The target is a peptide alpha-N-acetyltransferase from Algoriphagus yeomjeoni, possibly just one domain of it: MAGMVTCSVEHEVGKIGLIAVAEKYQGQGWGKKLVKAAEYKCYQAGAKEMLIPTQETNLPACKLYQSLGYTSAQRGHVYHWWKS

The starting design is an 85-residue minibinder: ESKSFMFFIFPEKNEKGKKFIILFMVDLKKNKFSGLVLLDKGNGTWKILDFPSKEKSSSEKLSEKEIEKIAEETAEEYKKKIKNL

This is the structural model for those sequences.
Amino acid sequence: MAGMVTCSVEHEVGKIGLIAVAEKYQGQGWGKKLVKAAEYKCYQAGAKEMLIPTQETNLPACKLYQSLGYTSAQRGHVYHWWKS
Amino acid sequence: ESKSFMFFIFPEKNEKGKKFIILFMVDLKKNKFSGLVLLDKGNGTWKILDFPSKEKSSSEKLSEKEIEKIAEETAEEYKKKIKNL
Repeated sequence: MAGMVTCSVEHEVGKIGLIAVAEKYQGQGWGKKLVKAAEYKCYQAGAKEMLIPTQETNLPACKLYQSLGYTSAQRGHVYHWWKS
Repeated sequence: ESKSFMFFIFPEKNEKGKKFIILFMVDLKKNKFSGLVLLDKGNGTWKILDFPSKEKSSSEKLSEKEIEKIAEETAEEYKKKIKNL
């Protein structure tokens, strides 16, 4: 297993809950593939926008979401990454 | 009306050296398990292989660990099917 992602759709908002990539697979684009799979399924299931809550200290994830066209809004120590 | 999903991704290489991705999806509200196998064509594109989806109905709530185990077992089944492709 290289990684996993969880997501949900509620009120036309797709939300990524957990994303994890095994250490030996990190830096190889697996995180991007997982986010894209979640996005596709959430949009197919009725989402019109995506939300990823992320701890501010999780710099690799923040860099990933920025590279995928997300923009952030910070609430305390949690970044809310949004994409339409 | 919330909907919830999990994905697991398994990179595989068969005995002929061909690279595959096994993408395993779980619909958590329906307890349905689906698999997709992609062949790496070596040019940045992937070919979708037509394998039967696996449906598994359960009235029991499965833990994340139990779901992960099912995903790994299913990935091993698909690995056997791609062994000589």

The site is a target strand running from A2 to E10, together with nearby helical residues including W30, K33, L34, A37, K41 and A45. The binder's first strand pairs with that target strand through backbone hydrogen bonds. Binder F5, F7 and I9 point toward the helical surface, while binder M6 and F8 lie on the other face, against target T6, M4 and M1.

All structures and binding effects here are computed, not measured. Each design adds substitutions to the best binder so far, the parent sequence, and is compared with it.

According to the structural model, E1V+M6T+F8L sharply decreases binding. No reliable pose emerges. Binder E1 only grazes target V9, so the likelier cause is shrinking M6 and F8, which cover target T6, M4 and M1 in the parent sequence.

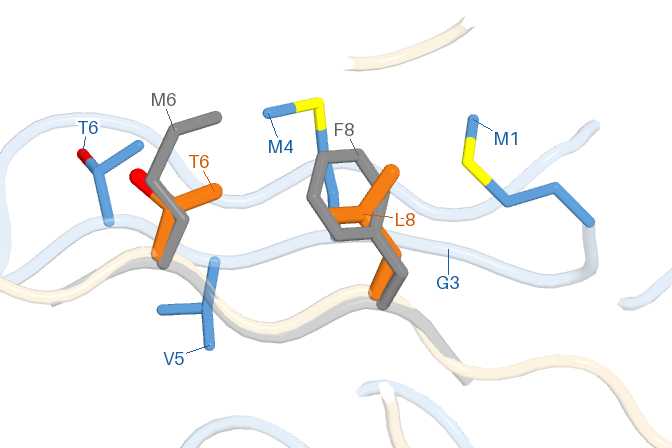
F8L and M6T near target M1, M4 and T6, with old side chains in gray, new ones in orange and target residues in blue. Throughout, dashed lines are the polar contacts of just the one model drawn; the text goes by what most predictions agree on, which may be fewer bonds.

For P11L+L23Y, the predicted effect is unfavorable. Leucine keeps proline's contacts with target A2, Y25 and W30, and the new tyrosine just brushes W30. However, binder I9 stops packing against target A2 and G3, and binder K3 loses its hydrogen bond to the target's A45 backbone, suggesting that the strand sits differently.

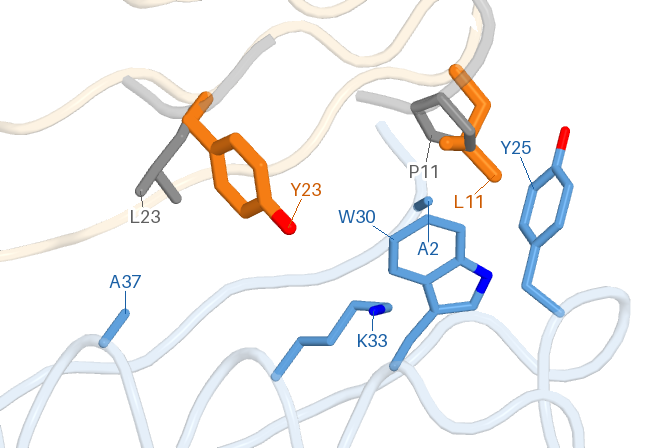
P11L and L23Y with target A2, Y25 and W30.

F10V+E68D also comes out unfavorable in the prediction. Both original residues rest on target M1. Valine still reaches it, but the shorter aspartate does not. Binder M6 picks up target M4 as binder F8 loses it, and binder I9 slips off target A2 and G3.

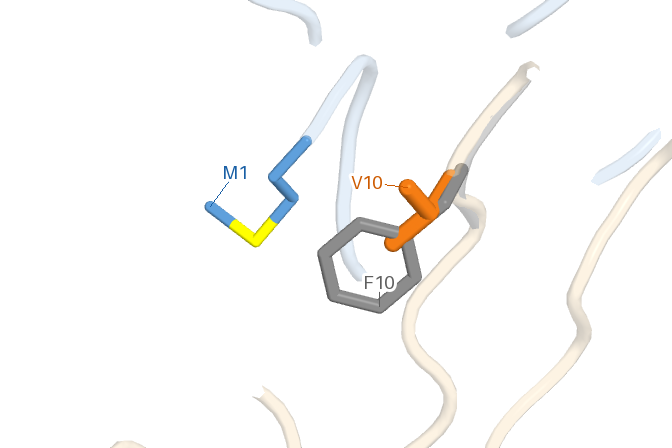
F10V beside target M1.

Per the model, binding after S2M+F7K+I9T drops steeply, and the complex has no dependable pose. Binder F7 normally lies against target V5, A37 and K41, and I9 against target W30, K33 and L34. A positive charge and a small polar side chain probably suit this largely nonpolar, lysine-edged surface poorly.

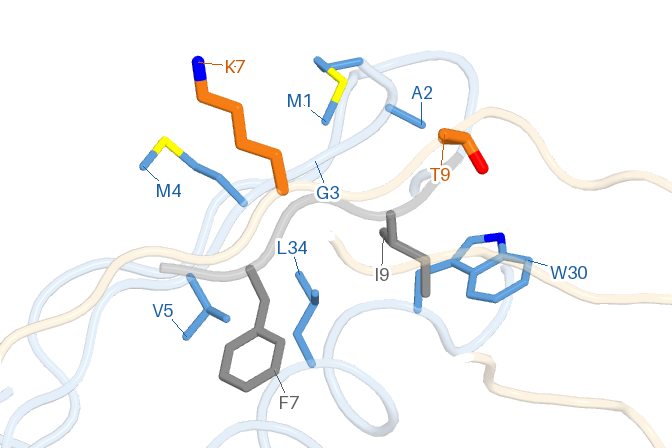
F7K and I9T with target V5, W30 and L34.

The E1Q+P11N variant is expected to bind less well. Position 1 remains marginal, while asparagine keeps target Y25 and W30 but loses A2. Proline's nonpolar ring may be the better partner for this aromatic corner.

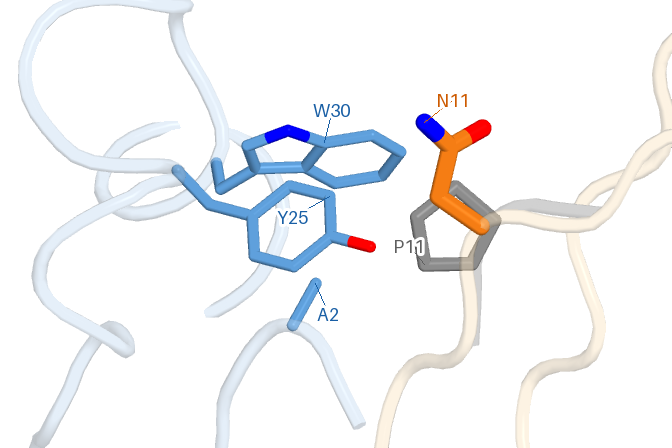
P11N with target A2, Y25 and W30.

The model says S4I+F5L greatly weakens binding. Position 4 hardly engages the target either way. Leucine holds on to target C7 but lacks phenylalanine's reach to K41 and A45. Binder K3, I9 and E68 also lose contacts, so the disturbance extends well beyond the substitutions.

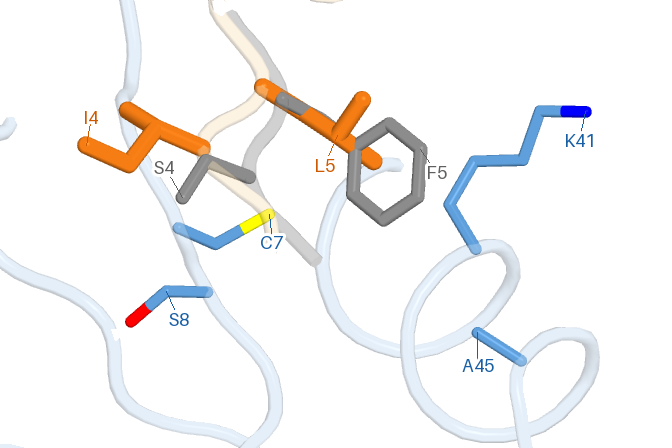
F5L and S4I with target C7, S8, K41 and A45.

The computed call on F5Y+E64F is favorable, and this design becomes the parent sequence. Tyrosine preserves the contacts with target C7, K41 and A45. Binder E64 had no stable partner, but phenylalanine there settles against target M4, which binder M6 now touches too. Covering that nonpolar methionine is a plausible source of the gain, though neither substitution is tested alone.

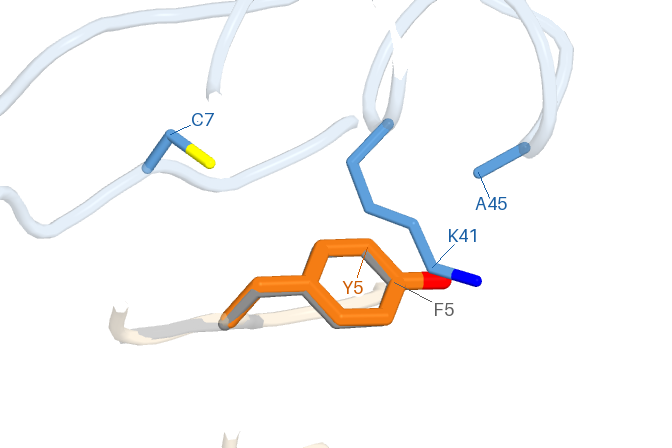
F5Y with target C7, K41 and A45.

E1S+I9H+E68M is strongly unfavorable in the prediction. Methionine improves the contact with target M1, and histidine retains the backbone bonds, but it no longer packs against target A2, G3 or K33. Binder F7, I21 and M25 each lose a helix contact as well. A polar ring at position 9 may keep the two surfaces from closing together.

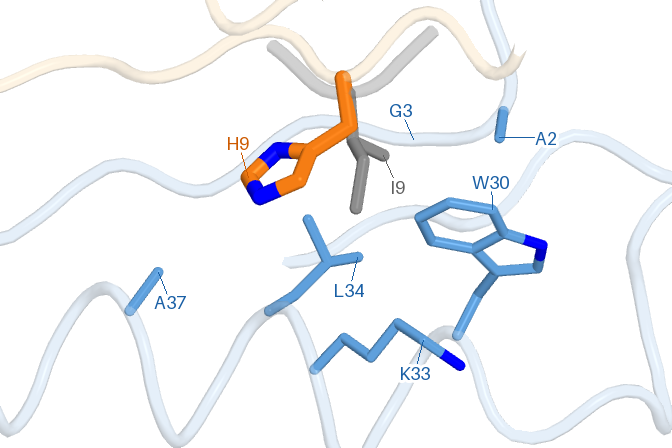
I9H with target W30, K33, L34 and A37.

Modelled binding falls a long way after Y5N+F7V+I9Q, with no convincing pose left. All three positions face the target's helical surface, and making them smaller or more polar at once probably strips away too much nonpolar packing.

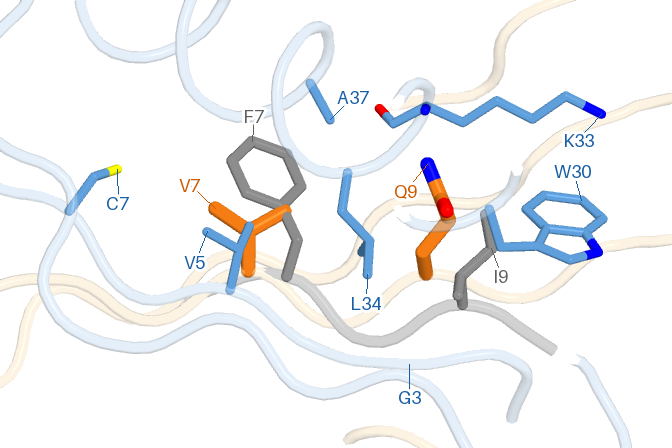
I9Q and F7V with target V5, W30, L34 and A37.

The F7L+I9L+M25E variant is predicted to bind better and takes over as the parent sequence. Both leucines preserve the backbone pairing and the helix contacts, although L9 gives up packing on target A2 and G3. Glutamate keeps methionine's contact with target K41 and adds a salt bridge to it. Binder W46 also comes to rest on target K36 and A37. The charge pair and a closer fit could both contribute.

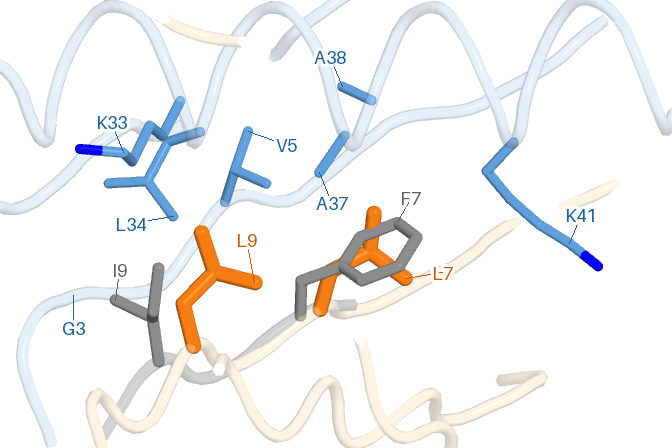
I9L and F7L with target V5, K33, L34, A37 and K41.

According to the model, Y5P+L9F+D40N severely reduces binding, leaving no trustworthy pose. Proline is a natural suspect: it lacks the backbone NH used in strand pairing, and position 5 pairs with target C7. The other two substitutions may add to the damage.

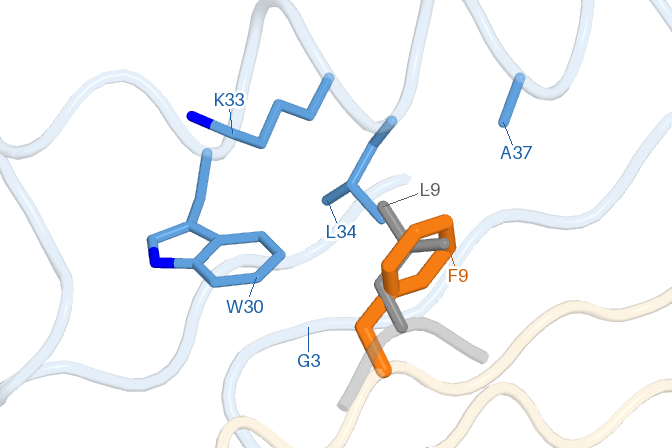
L9F with target W30, K33, L34 and A37.

For L7Y+F8Y+L9F, the computed verdict is very unfavorable. Binder Y8 keeps target M1 and M4, but Y7 loses target A37, and F9 trades target K33 for A37. Binder I21 and E25 also stop packing on target K33 and K41, respectively. Two rings in place of the leucines may prop the surfaces apart.

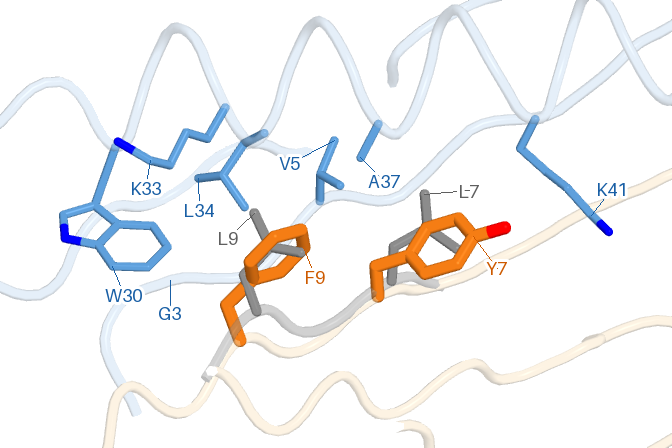
L9F and L7Y with target V5, W30, A37 and K41.

L9I+I21L is predicted to be unfavorable. These substitutions only move a branch point, yet both positions lose target K33, and binder W46 leaves target K36 and A37. Shape seems to matter here as well as hydrophobicity.

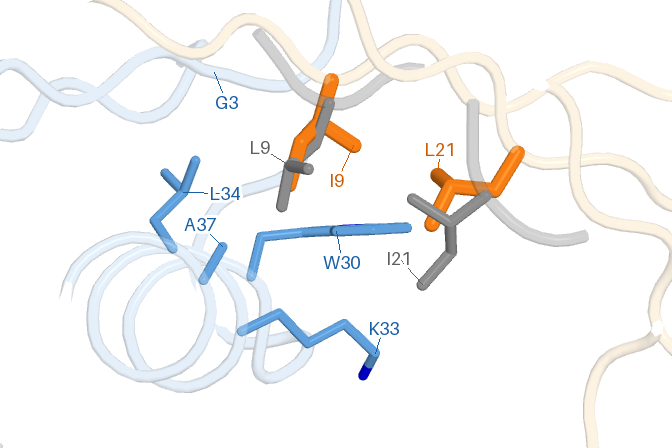
L9I and I21L with target W30, K33 and L34.

Per the model, binding after F8I+I21A goes far down. Isoleucine reaches target M1 but not M4, and alanine appears too short for target W30 and K33. The salt bridge from binder E25 to target K41 disappears too, and fresh contacts with target M1 do not compensate.

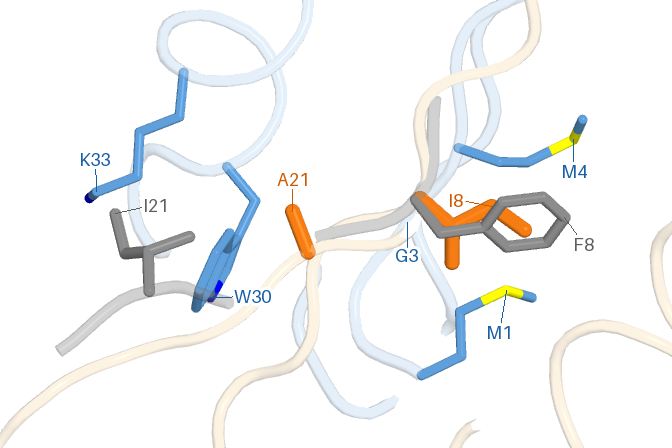
F8I and I21A with target M1, M4, W30 and K33.

The S4V+Y5Q variant is expected to bind about as well as the parent sequence, which stays in place. Glutamine keeps target C7 but loses K41 and A45, while binder L7 gains target A38. A ring at position 5 is therefore not essential in this setting. The contacts do not explain why similar losses looked so costly with S4I+F5L.

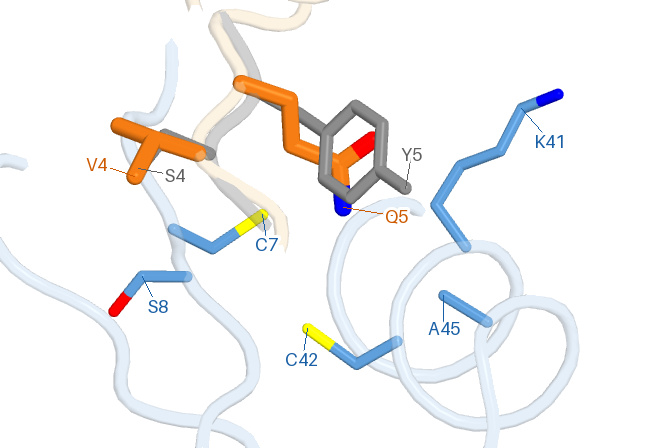
Y5Q and S4V with target C7, S8, K41 and A45.

According to the model, S2K+N43D leaves binding essentially unchanged and is not carried forward. Lysine touches target S8 as well as E10, but forms no salt bridge. Binder position 43 has no lasting target contact before or after.

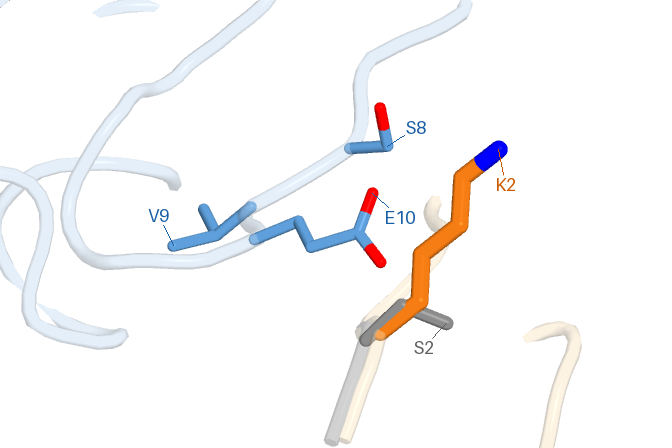
S2K with target S8, V9 and E10.

The predicted call on L9F+F10Y is unfavorable. Tyrosine keeps target M1, while phenylalanine again exchanges target K33 for A37. Binder I21 loses target K33 and binder W46 loses target K36, consistent with a ring at position 9 crowding its neighbors.

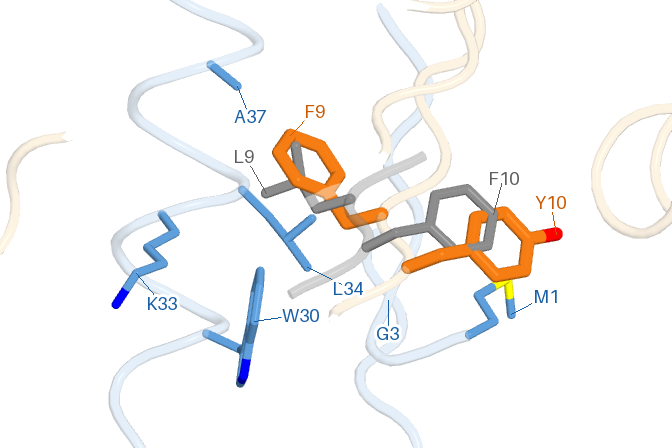
L9F and F10Y with target M1, W30, K33 and A37.

L7F+D40Q comes out unfavorable in the model. Phenylalanine touches the same target residues as leucine, but binder L9 loses target K33 and binder W46 loses target K36. The larger side chain may hold the helix away, though replacing D40 also removes a faint contact with target K33.

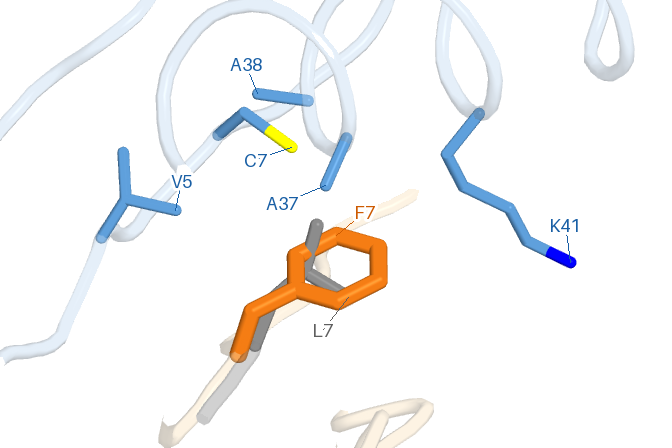
L7F with target V5, A37 and K41.

Computed binding moves sharply downward after Y5F+L7F+F64D. Position 5 keeps its contacts, but F7 misses target A37, binder W46 loses target K36 and A37, and aspartate leaves target M4. The drop exceeds that of L7F+D40Q, which fits a useful role for F64 without proving it.

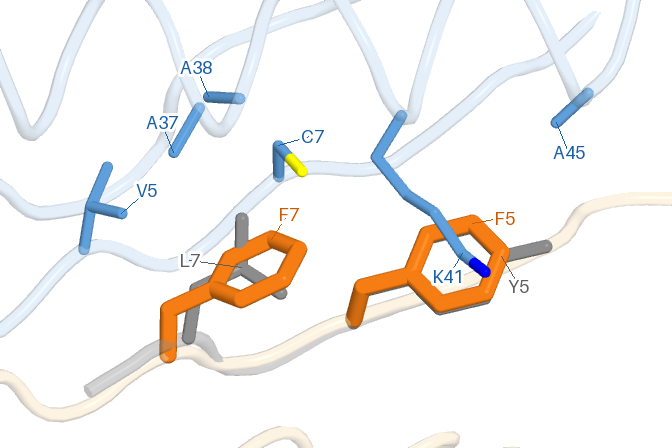
L7F and Y5F with target V5, C7, A37, K41 and A45.

The best design overall carries F5Y+F7L+I9L+M25E+E64F. It has a confidently modelled interface and is predicted to bind far better than the starting design: ESKSYMLFLFPEKNEKGKKFIILFEVDLKKNKFSGLVLLDKGNGTWKILDFPSKEKSSSEKLSFKEIEKIAEETAEEYKKKIKNL

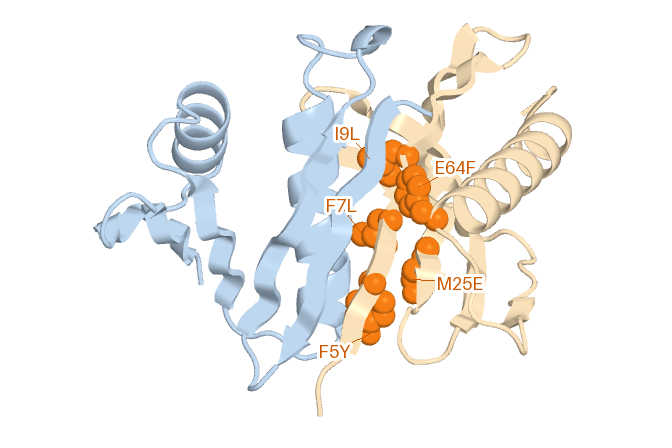
The final complex, with the target in pale blue, the binder in pale orange and side chains that differ from the start as orange spheres.

For this target, the predictions favor a binder strand that pairs through positions 3, 5, 7 and 9, with snug nonpolar packing on both faces. Toward the helices, they favor leucines at binder positions 7 and 9, P11 and I21 against target W30, W46 against target K36 and A37, and E25 as a charge partner for target K41. Tyrosine suits position 5, though glutamine is tolerated alongside S4V. On the other face, binder M6, F8, F10 and F64 cover the patch formed by target M1, M4 and T6.

The predictions argue against proline at position 5, polar side chains or added bulk at 7 and 9, and smaller side chains at 8, 10 and 21. Since every design changes several residues together, these preferences are inferences from combinations.